Mutations in a minibinder against a DUF2147 domain-containing protein

The target, a DUF2147 domain-containing protein from Pseudomonadota or possibly one domain of it, has the sequence: MNAILMRVCSAALTSSLLMGASQDALAQDIHGIWRTEMTEEGYLEVNIEACDANLLCGTILRARDPQGNEQPYEHTGKRMIWDMVASGPTTWEDGEIWDPRRDRNFNSRMELSGDTLLVSGCVFRICQTQTWQRQL

The starting binder, 66 residues long, is: QYFLKPESLKEVLEIKDEPFIILAFAYDNRDKFTKAELLEIKELMKDNQTEAMLEFMNEIIEEAKQ

A model of the two together, with the target as the first chain:
Amino acid sequence: MNAILMRVCSAALTSSLLMGASQDALAQDIHGIWRTEMTEEGYLEVNIEACDANLLCGTILRARDPQGNEQPYEHTGKRMIWDMVASGPTTWEDGEIWDPRRDRNFNSRMELSGDTLLVSGCVFRICQTQTWQRQL
Amino acid sequence: QYFLKPESLKEVLEIKDEPFIILAFAYDNRDKFTKAELLEIKELMKDNQTEAMLEFMNEIIEEAKQ
């Protein structure tokens, strides 16, 4: 006697797993290391990850020169992005981004497209956007 | 509290024609400056700015209490 077969419905965990997989397939993965937009001074590598329930944050991992060589950087390990709230499958808003050169914060939003992340800093209704690339 | 002066602003910002950053500074400190001081700050934006940035800066100046 295997009454366990009649409890296949109690293994309805498979249904919730399928639903979870379906949502994951529609959402692109923003987590991981991103390269900030290249300048004459180089770029930063920023790790984006969950930092609280339903919030994303970004931490500066290292700075690199334009040739990709790691440089000493006084802000390594500091949080650069915080409190980002998902507003759609590929969009986040209502967060903040810190500009290390000027030591000031901007309201921020992000939009993900594959290996490209649009990162905006805003003052009221005026925004400036950078394109970050996924570090593969 | 008025700790900043126009000459000090130029030195502190050390801006190389980054009008978005100048606009952000003016907005954040809009209650600390007179209309005349905000007009001086606007002159720092004169290169590489958008019409939308200038319109917003003009709104900041118009709403200034002094």
């Amino acid at each position: 006697m295997n009454a366990i077969l009649m409890r296949v419905c109690s293994a309805a965990l498979t249904s919730s797993l399928l639903m979870g997989a379906s949502q994951d397939a529609l959402a692109q993965d923003i987590h991981g290391i991103w390269r900030t937009e290249m300048t004459e001074e180089g770029y930063l590598e920023v790790n984006i990850e969950a930092c609280d329930a339903n919030l994303l944050c970004g931490t500066i991992l290292r700075a690199r020169d334009p040739q990709g060589n790691e440089q000493p950087y006084e802000h390594t390990g500091k949080r650069m992005i915080w409190d980002m709230v998902a507003s759609g499958p590929t969009t986040w808003e209502d967060g903040e981004i810190w500009d290390p050169r000027r030591d000031r914060n901007f309201n921020s939003r992000m939009e993900l497209s594959g290996d490209t992340l649009l990162v905006s800093g805003c003052v009221f209704r005026i925004c400036q956007t950078q394109t970050w690339q996924r570090q593969l | 509290q008025y700790f900043l002066k126009p000459e000090s602003l130029k030195e502190v910002l050390e801006i190389k024609d980054e009008p978005f950053i100048i606009l952000a500074f003016a907005y954040d400190n809009r209650d600390k400056f007179t209309k005349a001081e905000l007009l001086e700050i606007k002159e720092l934006m004169k290169d590489n700015q958008t019409e939308a940035m200038l319109e917003f800066m003009n709104e900041i100046i118009e709403e200034a209490k002094q």

The site comprises target strand residues D99, R104, F106, G121, C122, V123, I126, C127 and Q128, and loop residues R101, R102, F124 and R125. It combines a largely hydrophobic patch with four arginines, and the binder meets it mainly through helices 2 and 4. Below, residues numbered 99 or higher are the target's, and all others are the binder's. Structures and outcomes alike come from computer prediction, and nothing is measured in a laboratory. Each mutant is built on and compared with the incumbent, the best design so far.

The first mutant, F20L+F56L, changes two aromatic residues. F20 in helix 2 lies against F106, C122, V123, I126, C127 and Q128, while F56 in helix 4 touches F124, R125 and I126. Predicted binding is weaker. The model cannot place this binder reliably, so the loss of hydrophobic surface is only a tentative explanation.

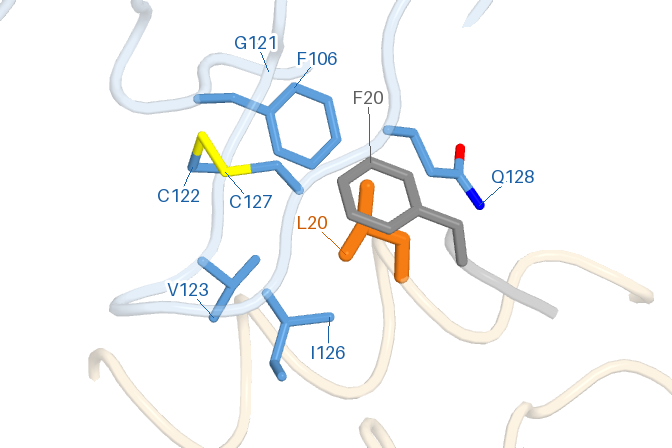
F20L beside target F106, V123 and I126, with the old side chain gray, the new one orange and target residues blue. Dashes in these pictures mark polar contacts in a single prediction; the text follows the consensus of the predictions, so the two can differ.

F20I+D28S replaces the same ring at 20 and the helix 2 aspartate that forms a salt bridge with R104. This mutant is far less likely to bind, by the model. Its position is again uncertain. Isoleucine may fit the patch poorly, and serine has no charge to offer R104, but the two effects cannot be separated.

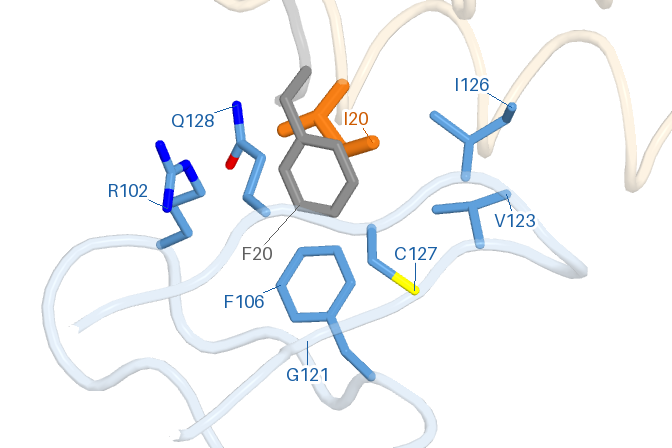
F20I with target F106, V123, I126 and Q128.

L23F+F56W enlarges two residues that touch I126, one in helix 2 and one in helix 4. The design ranks lower. F23 adds V123, W56 keeps the old partners, and binder F3 and L4 reach R101, but the salt bridge from E59 to R125 disappears. The extra bulk may displace helix 4.

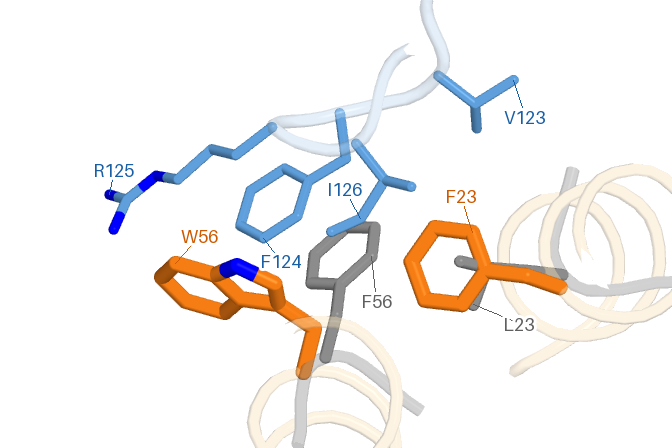
F56W and L23F with target V123, F124, R125 and I126.

In I21Q+I60L, the helix 2 residue I21 rests against R102, whereas I60 in helix 4 has no lasting target contact. The modelled interface improves, and both mutations are carried forward. Q21 still touches R102 and adds a hydrogen bond to D99, while L23 gains V123. An amide plausibly suits this charged spot better than a hydrocarbon, although L60 could contribute from outside the interface.

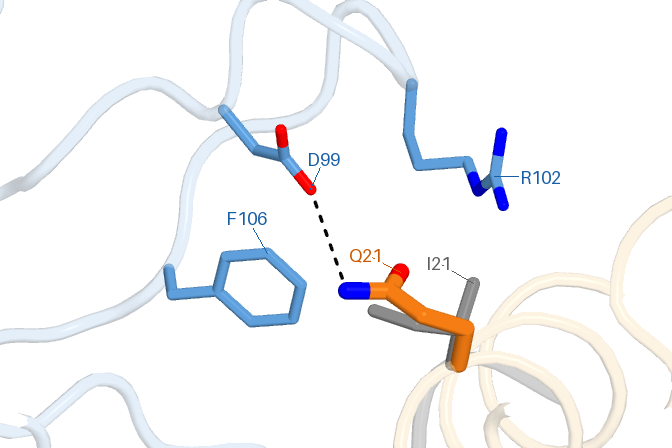
I21Q with target D99, R102 and F106.

E18Q+Q21V alters the loop glutamate paired with R102 and the glutamine bonded to D99. The pair is predicted to impair binding. Q18 loses its hold on the target, and V21 retains only the R102 contact. The missing charge, the missing hydrogen bond or both may be responsible.

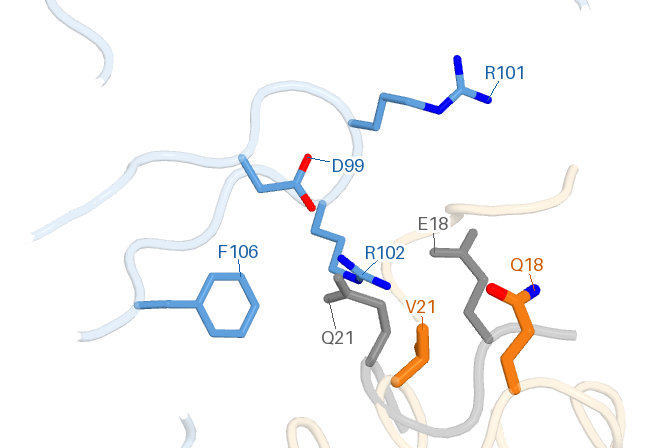
Q21V and E18Q with target D99, R101, R102 and F106.

F20Y+M53E adds a hydroxyl to the ring on the hydrophobic patch and replaces a helix 4 methionine lying against I126. Predicted binding is much weaker. Y20 keeps most of its neighbours, loses C122 and hydrogen-bonds to the backbone of G121, V123 and I126, while E53 only grazes I126. The new bonds may not repay the cost of bringing a hydroxyl and a charge onto a nonpolar surface.

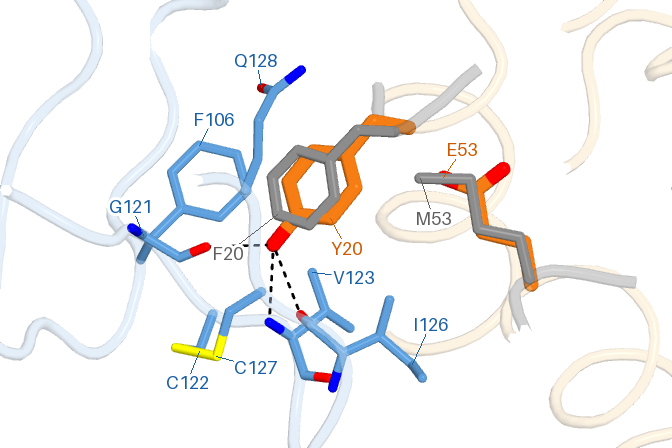
F20Y and M53E with target G121, C122, V123 and I126.

Q21N+E59R shortens the residue that meets D99 and R102 and reverses the helix 4 charge paired with R125. The mutant ranks far lower, and no dependable bound arrangement emerges. Repulsion between R59 and R125 is a reasonable suspicion, as is the shorter reach of asparagine.

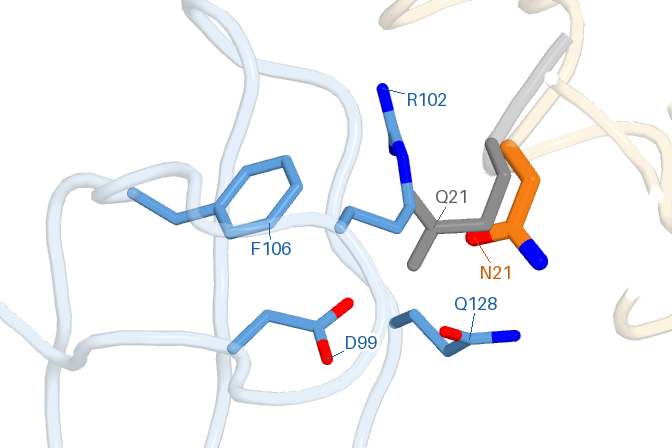
Q21N with target D99, R102, F106 and Q128.

S8A+L44F changes residues in helices 1 and 3, neither in sustained contact with the target. The result is more likely to bind, by the model, and becomes the incumbent. The new residues also stay off the target, so contacts do not explain the gain. An effect on the binder's own fold is possible.

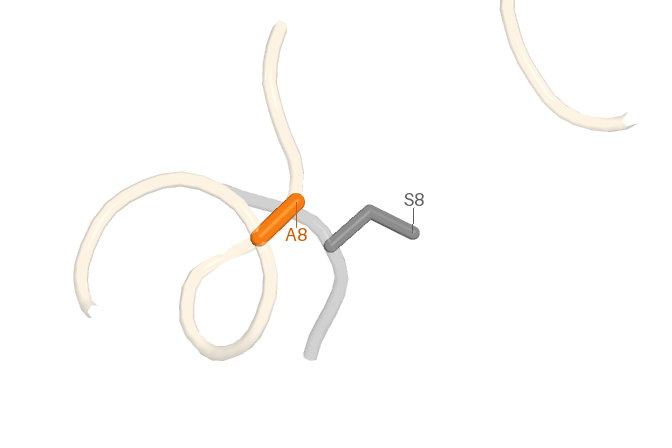
S8A, with no target residue near enough to be drawn.

A24I enlarges a helix 2 alanine that sits against R104 and F106. The modelled interface deteriorates sharply. I24 adds R102, but I15 loses R102, E18 loses its salt bridge with R101, and F20 loses C122. This single mutation suggests that there is little room at 24, and that a larger, branched side chain pushes its neighbours out of place.

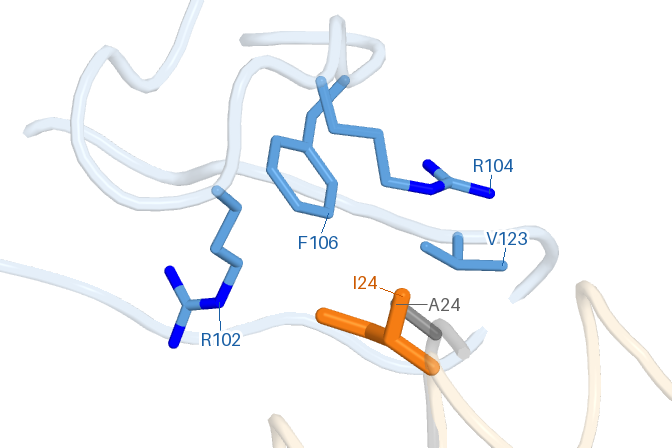
A24I with target R102, R104, F106 and V123.

I15E+E18D replaces a helix 1 isoleucine resting on R102 and shortens the glutamate that bridges R101 and R102. Predicted binding weakens. E15 makes no persistent contact, and D18 pairs with R102 alone. Y27 gains F124, but the Q21 bond to D99 and the contacts of L23 with V123 and A24 with F106 vanish. Reach and packing appear to matter here, beyond net charge.

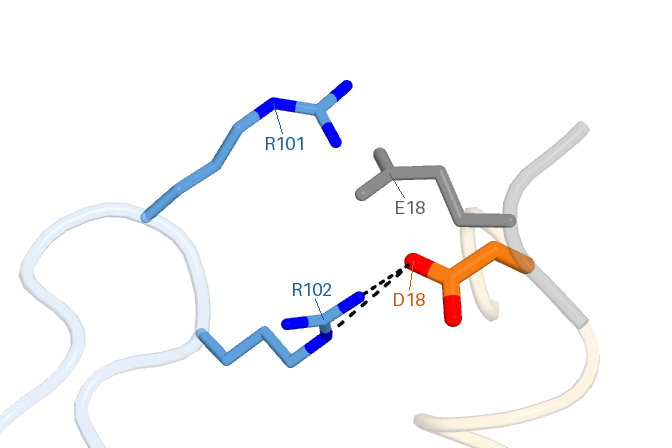
E18D with target R101 and R102.

I15L+Q49A exchanges that same R102 contact for its isomer and trims a loop glutamine that has no regular target partner. This design ranks higher, and both mutations are kept. L15 still lies on R102, and A49 stays off the target. Leucine generally favors helices more than isoleucine does, but the contacts show no clear cause.

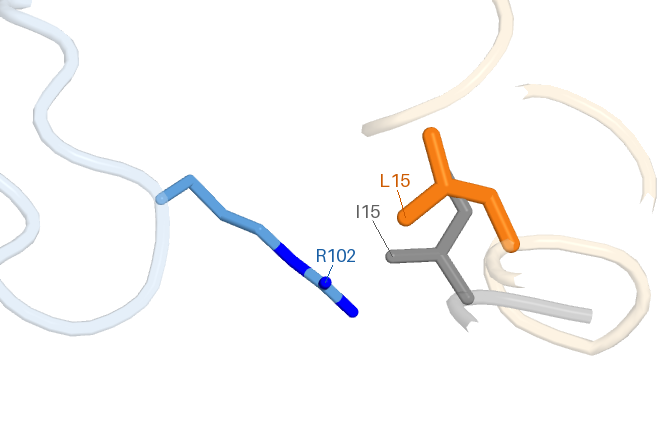
I15L with target R102.

F20L, now alone, removes the ring that spans the patch from F106 to Q128. It is predicted to impair binding. L20 touches F106, G121, V123 and Q128 but gives up C122, I126 and C127. L23 loses V123, and A24 loses F106. E14 and Q21 gain contacts with R102, while E18 comes close to the like-charged D99. Leucine seems unable to cover the surface that phenylalanine does.

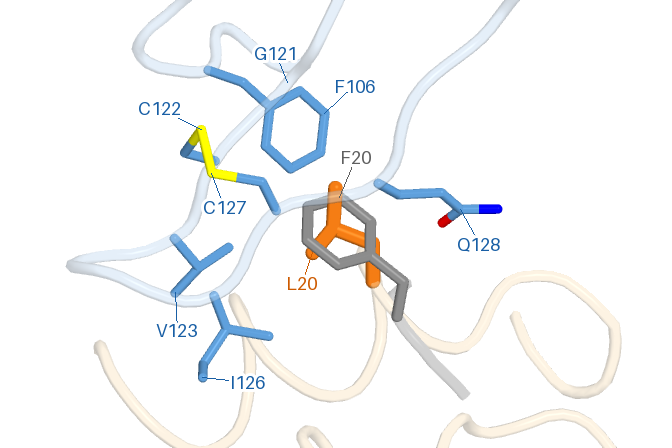
F20L with target F106, C122, V123, I126 and C127.

F20H+F56S puts polar residues in place of F20 and of F56, which in this incumbent touches F124 and I126. The mutant is less likely to bind, by the model. H20 keeps all the old neighbours and bonds to the I126 backbone, whereas S56 scarcely reaches I126. E11 and Q21 gain polar contacts with R104, and Q21 meets R102. Lost hydrophobicity at either mutated position could outweigh these additions.

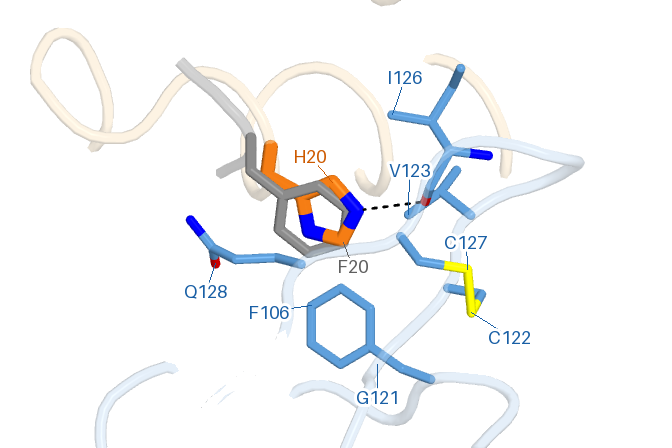
F20H with target F106, V123, I126 and Q128.

Y27F+D28L makes helix 2 less polar where Y27 lies against V123 and D28 now only brushes R104. The modelled interface deteriorates. F27 keeps V123, L28 rests on R104, and E11 and Q21 gain the same contacts as in the preceding mutant. Removing an acid near the arginines may be costly, although the contacts leave the cause unresolved.

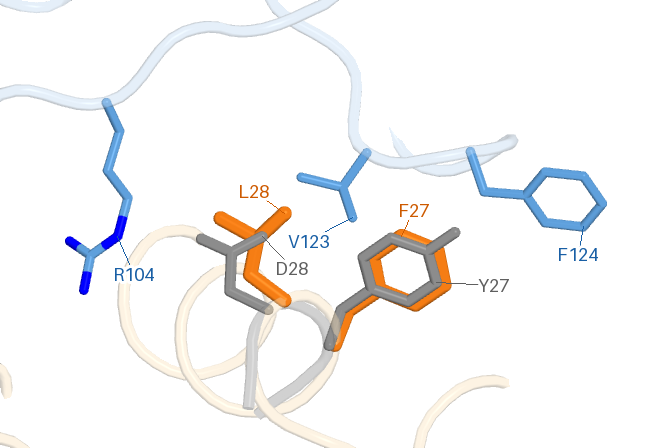
Y27F and D28L with target R104, V123 and F124.

F56V shrinks the helix 4 residue on F124 and I126. Predicted binding is stronger, and this mutant becomes the incumbent. V56 keeps both partners and adds R125, while L23 loses V123. E11 forms a salt bridge with R104, and Q21 touches R102 and bonds to R104, but these contacts also arise in lower-ranked mutants. A compact nonpolar residue may seat helix 4 better. The earlier leucine, tryptophan and serine at 56 each came with another mutation, so their own effects are unknown.

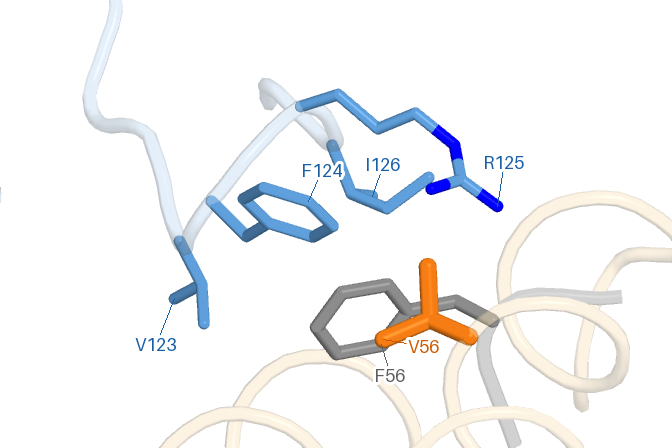
F56V with target V123, F124, R125 and I126.

Q21P replaces the glutamine that now bonds to D99 and R104 and touches R102. The design ranks lower. P21 keeps only R102, and the links from E11 to R104, L15 to R102 and E18 to R101 are lost as well. Proline cannot donate hydrogen bonds and may also distort helix 2.

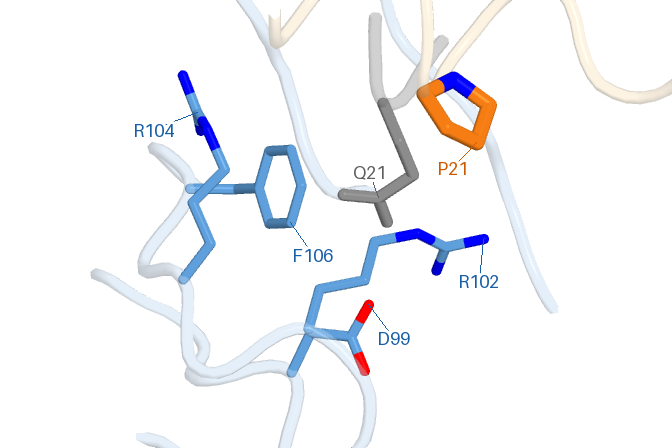
Q21P with target D99, R102, R104 and F106.

E11H+F20P changes the helix 1 glutamate paired with R104 and the ring on the hydrophobic patch. A large drop in binding is predicted. H11 has no stable partner, and P20 touches only Q128. A24 gains V123, but L15 loses R102, E18 loses R101, and Q21 loses D99. The uncovered patch and the missing charge probably both contribute.

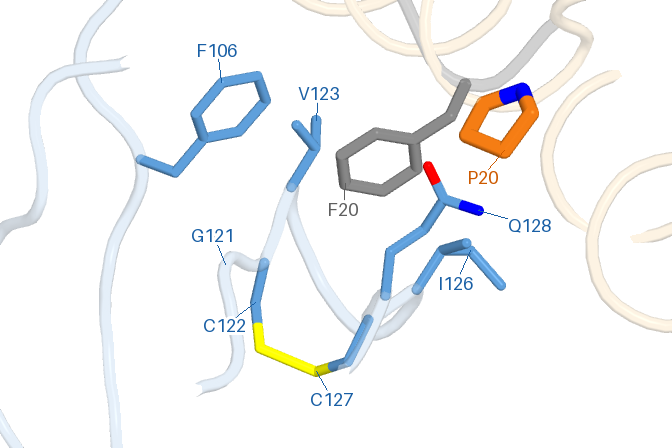
F20P with target F106, V123, I126 and Q128.

E11L+E59A removes the acids that pair with R104 and R125. This mutant is much less likely to bind, by the model. Neither replacement maintains a target contact, which suggests that at least one of the two salt bridges is important.

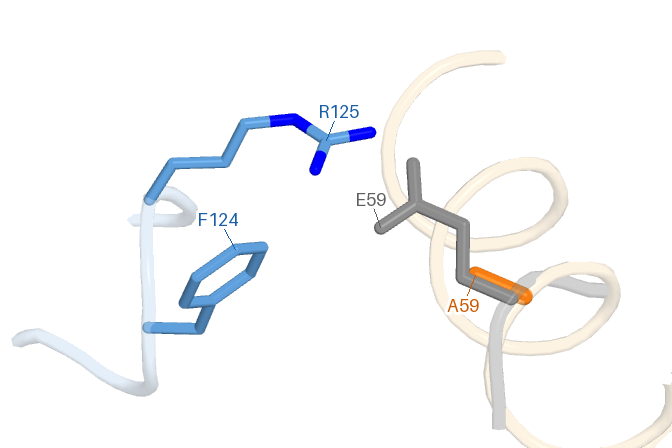
E59A with target F124 and R125.

The best design carries S8A+I15L+I21Q+L44F+Q49A+F56V+I60L. It ranks far above the start, and its interface is predicted with confidence. Its sequence is: QYFLKPEALKEVLELKDEPFQILAFAYDNRDKFTKAELLEIKEFMKDNATEAMLEVMNELIEEAKQ

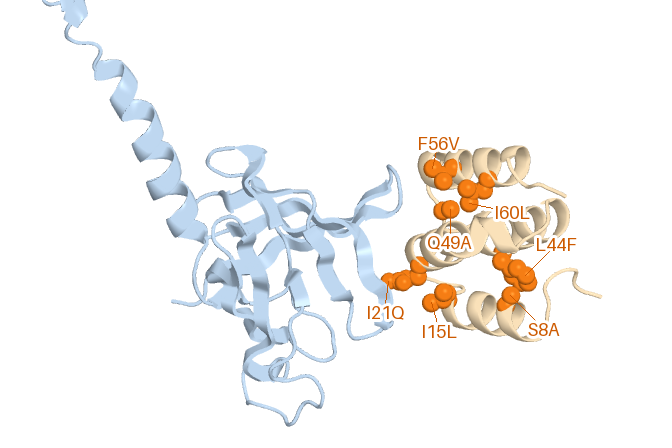
The final complex, with the target pale blue, the binder pale orange and side chains that differ from the start as orange spheres.

The predictions favor a hydrophobic center flanked by acids. Phenylalanine at binder position 20 covers F106, C122, V123, I126, C127 and Q128, and every mutant that replaces it ranks lower. Position 24 favors a small residue against R104 and F106, and position 56 a compact nonpolar one against F124, R125 and I126. L23 and M53 on I126, Y27 on V123 and F124, and L15 on R102 complete the packing.

Around this center, the predictions favor E11 and D28 facing R104, E18 reaching R101 and R102, E59 paired with R125, and a glutamine at 21 that bonds to D99 and R104. Single mutations argue against leucine at 20, isoleucine at 24 and proline at 21. Paired mutations argue, less directly, against polar residues on the hydrophobic patch, added bulk at 23 and 56, and removing, shortening or reversing the acids that meet the target's arginines.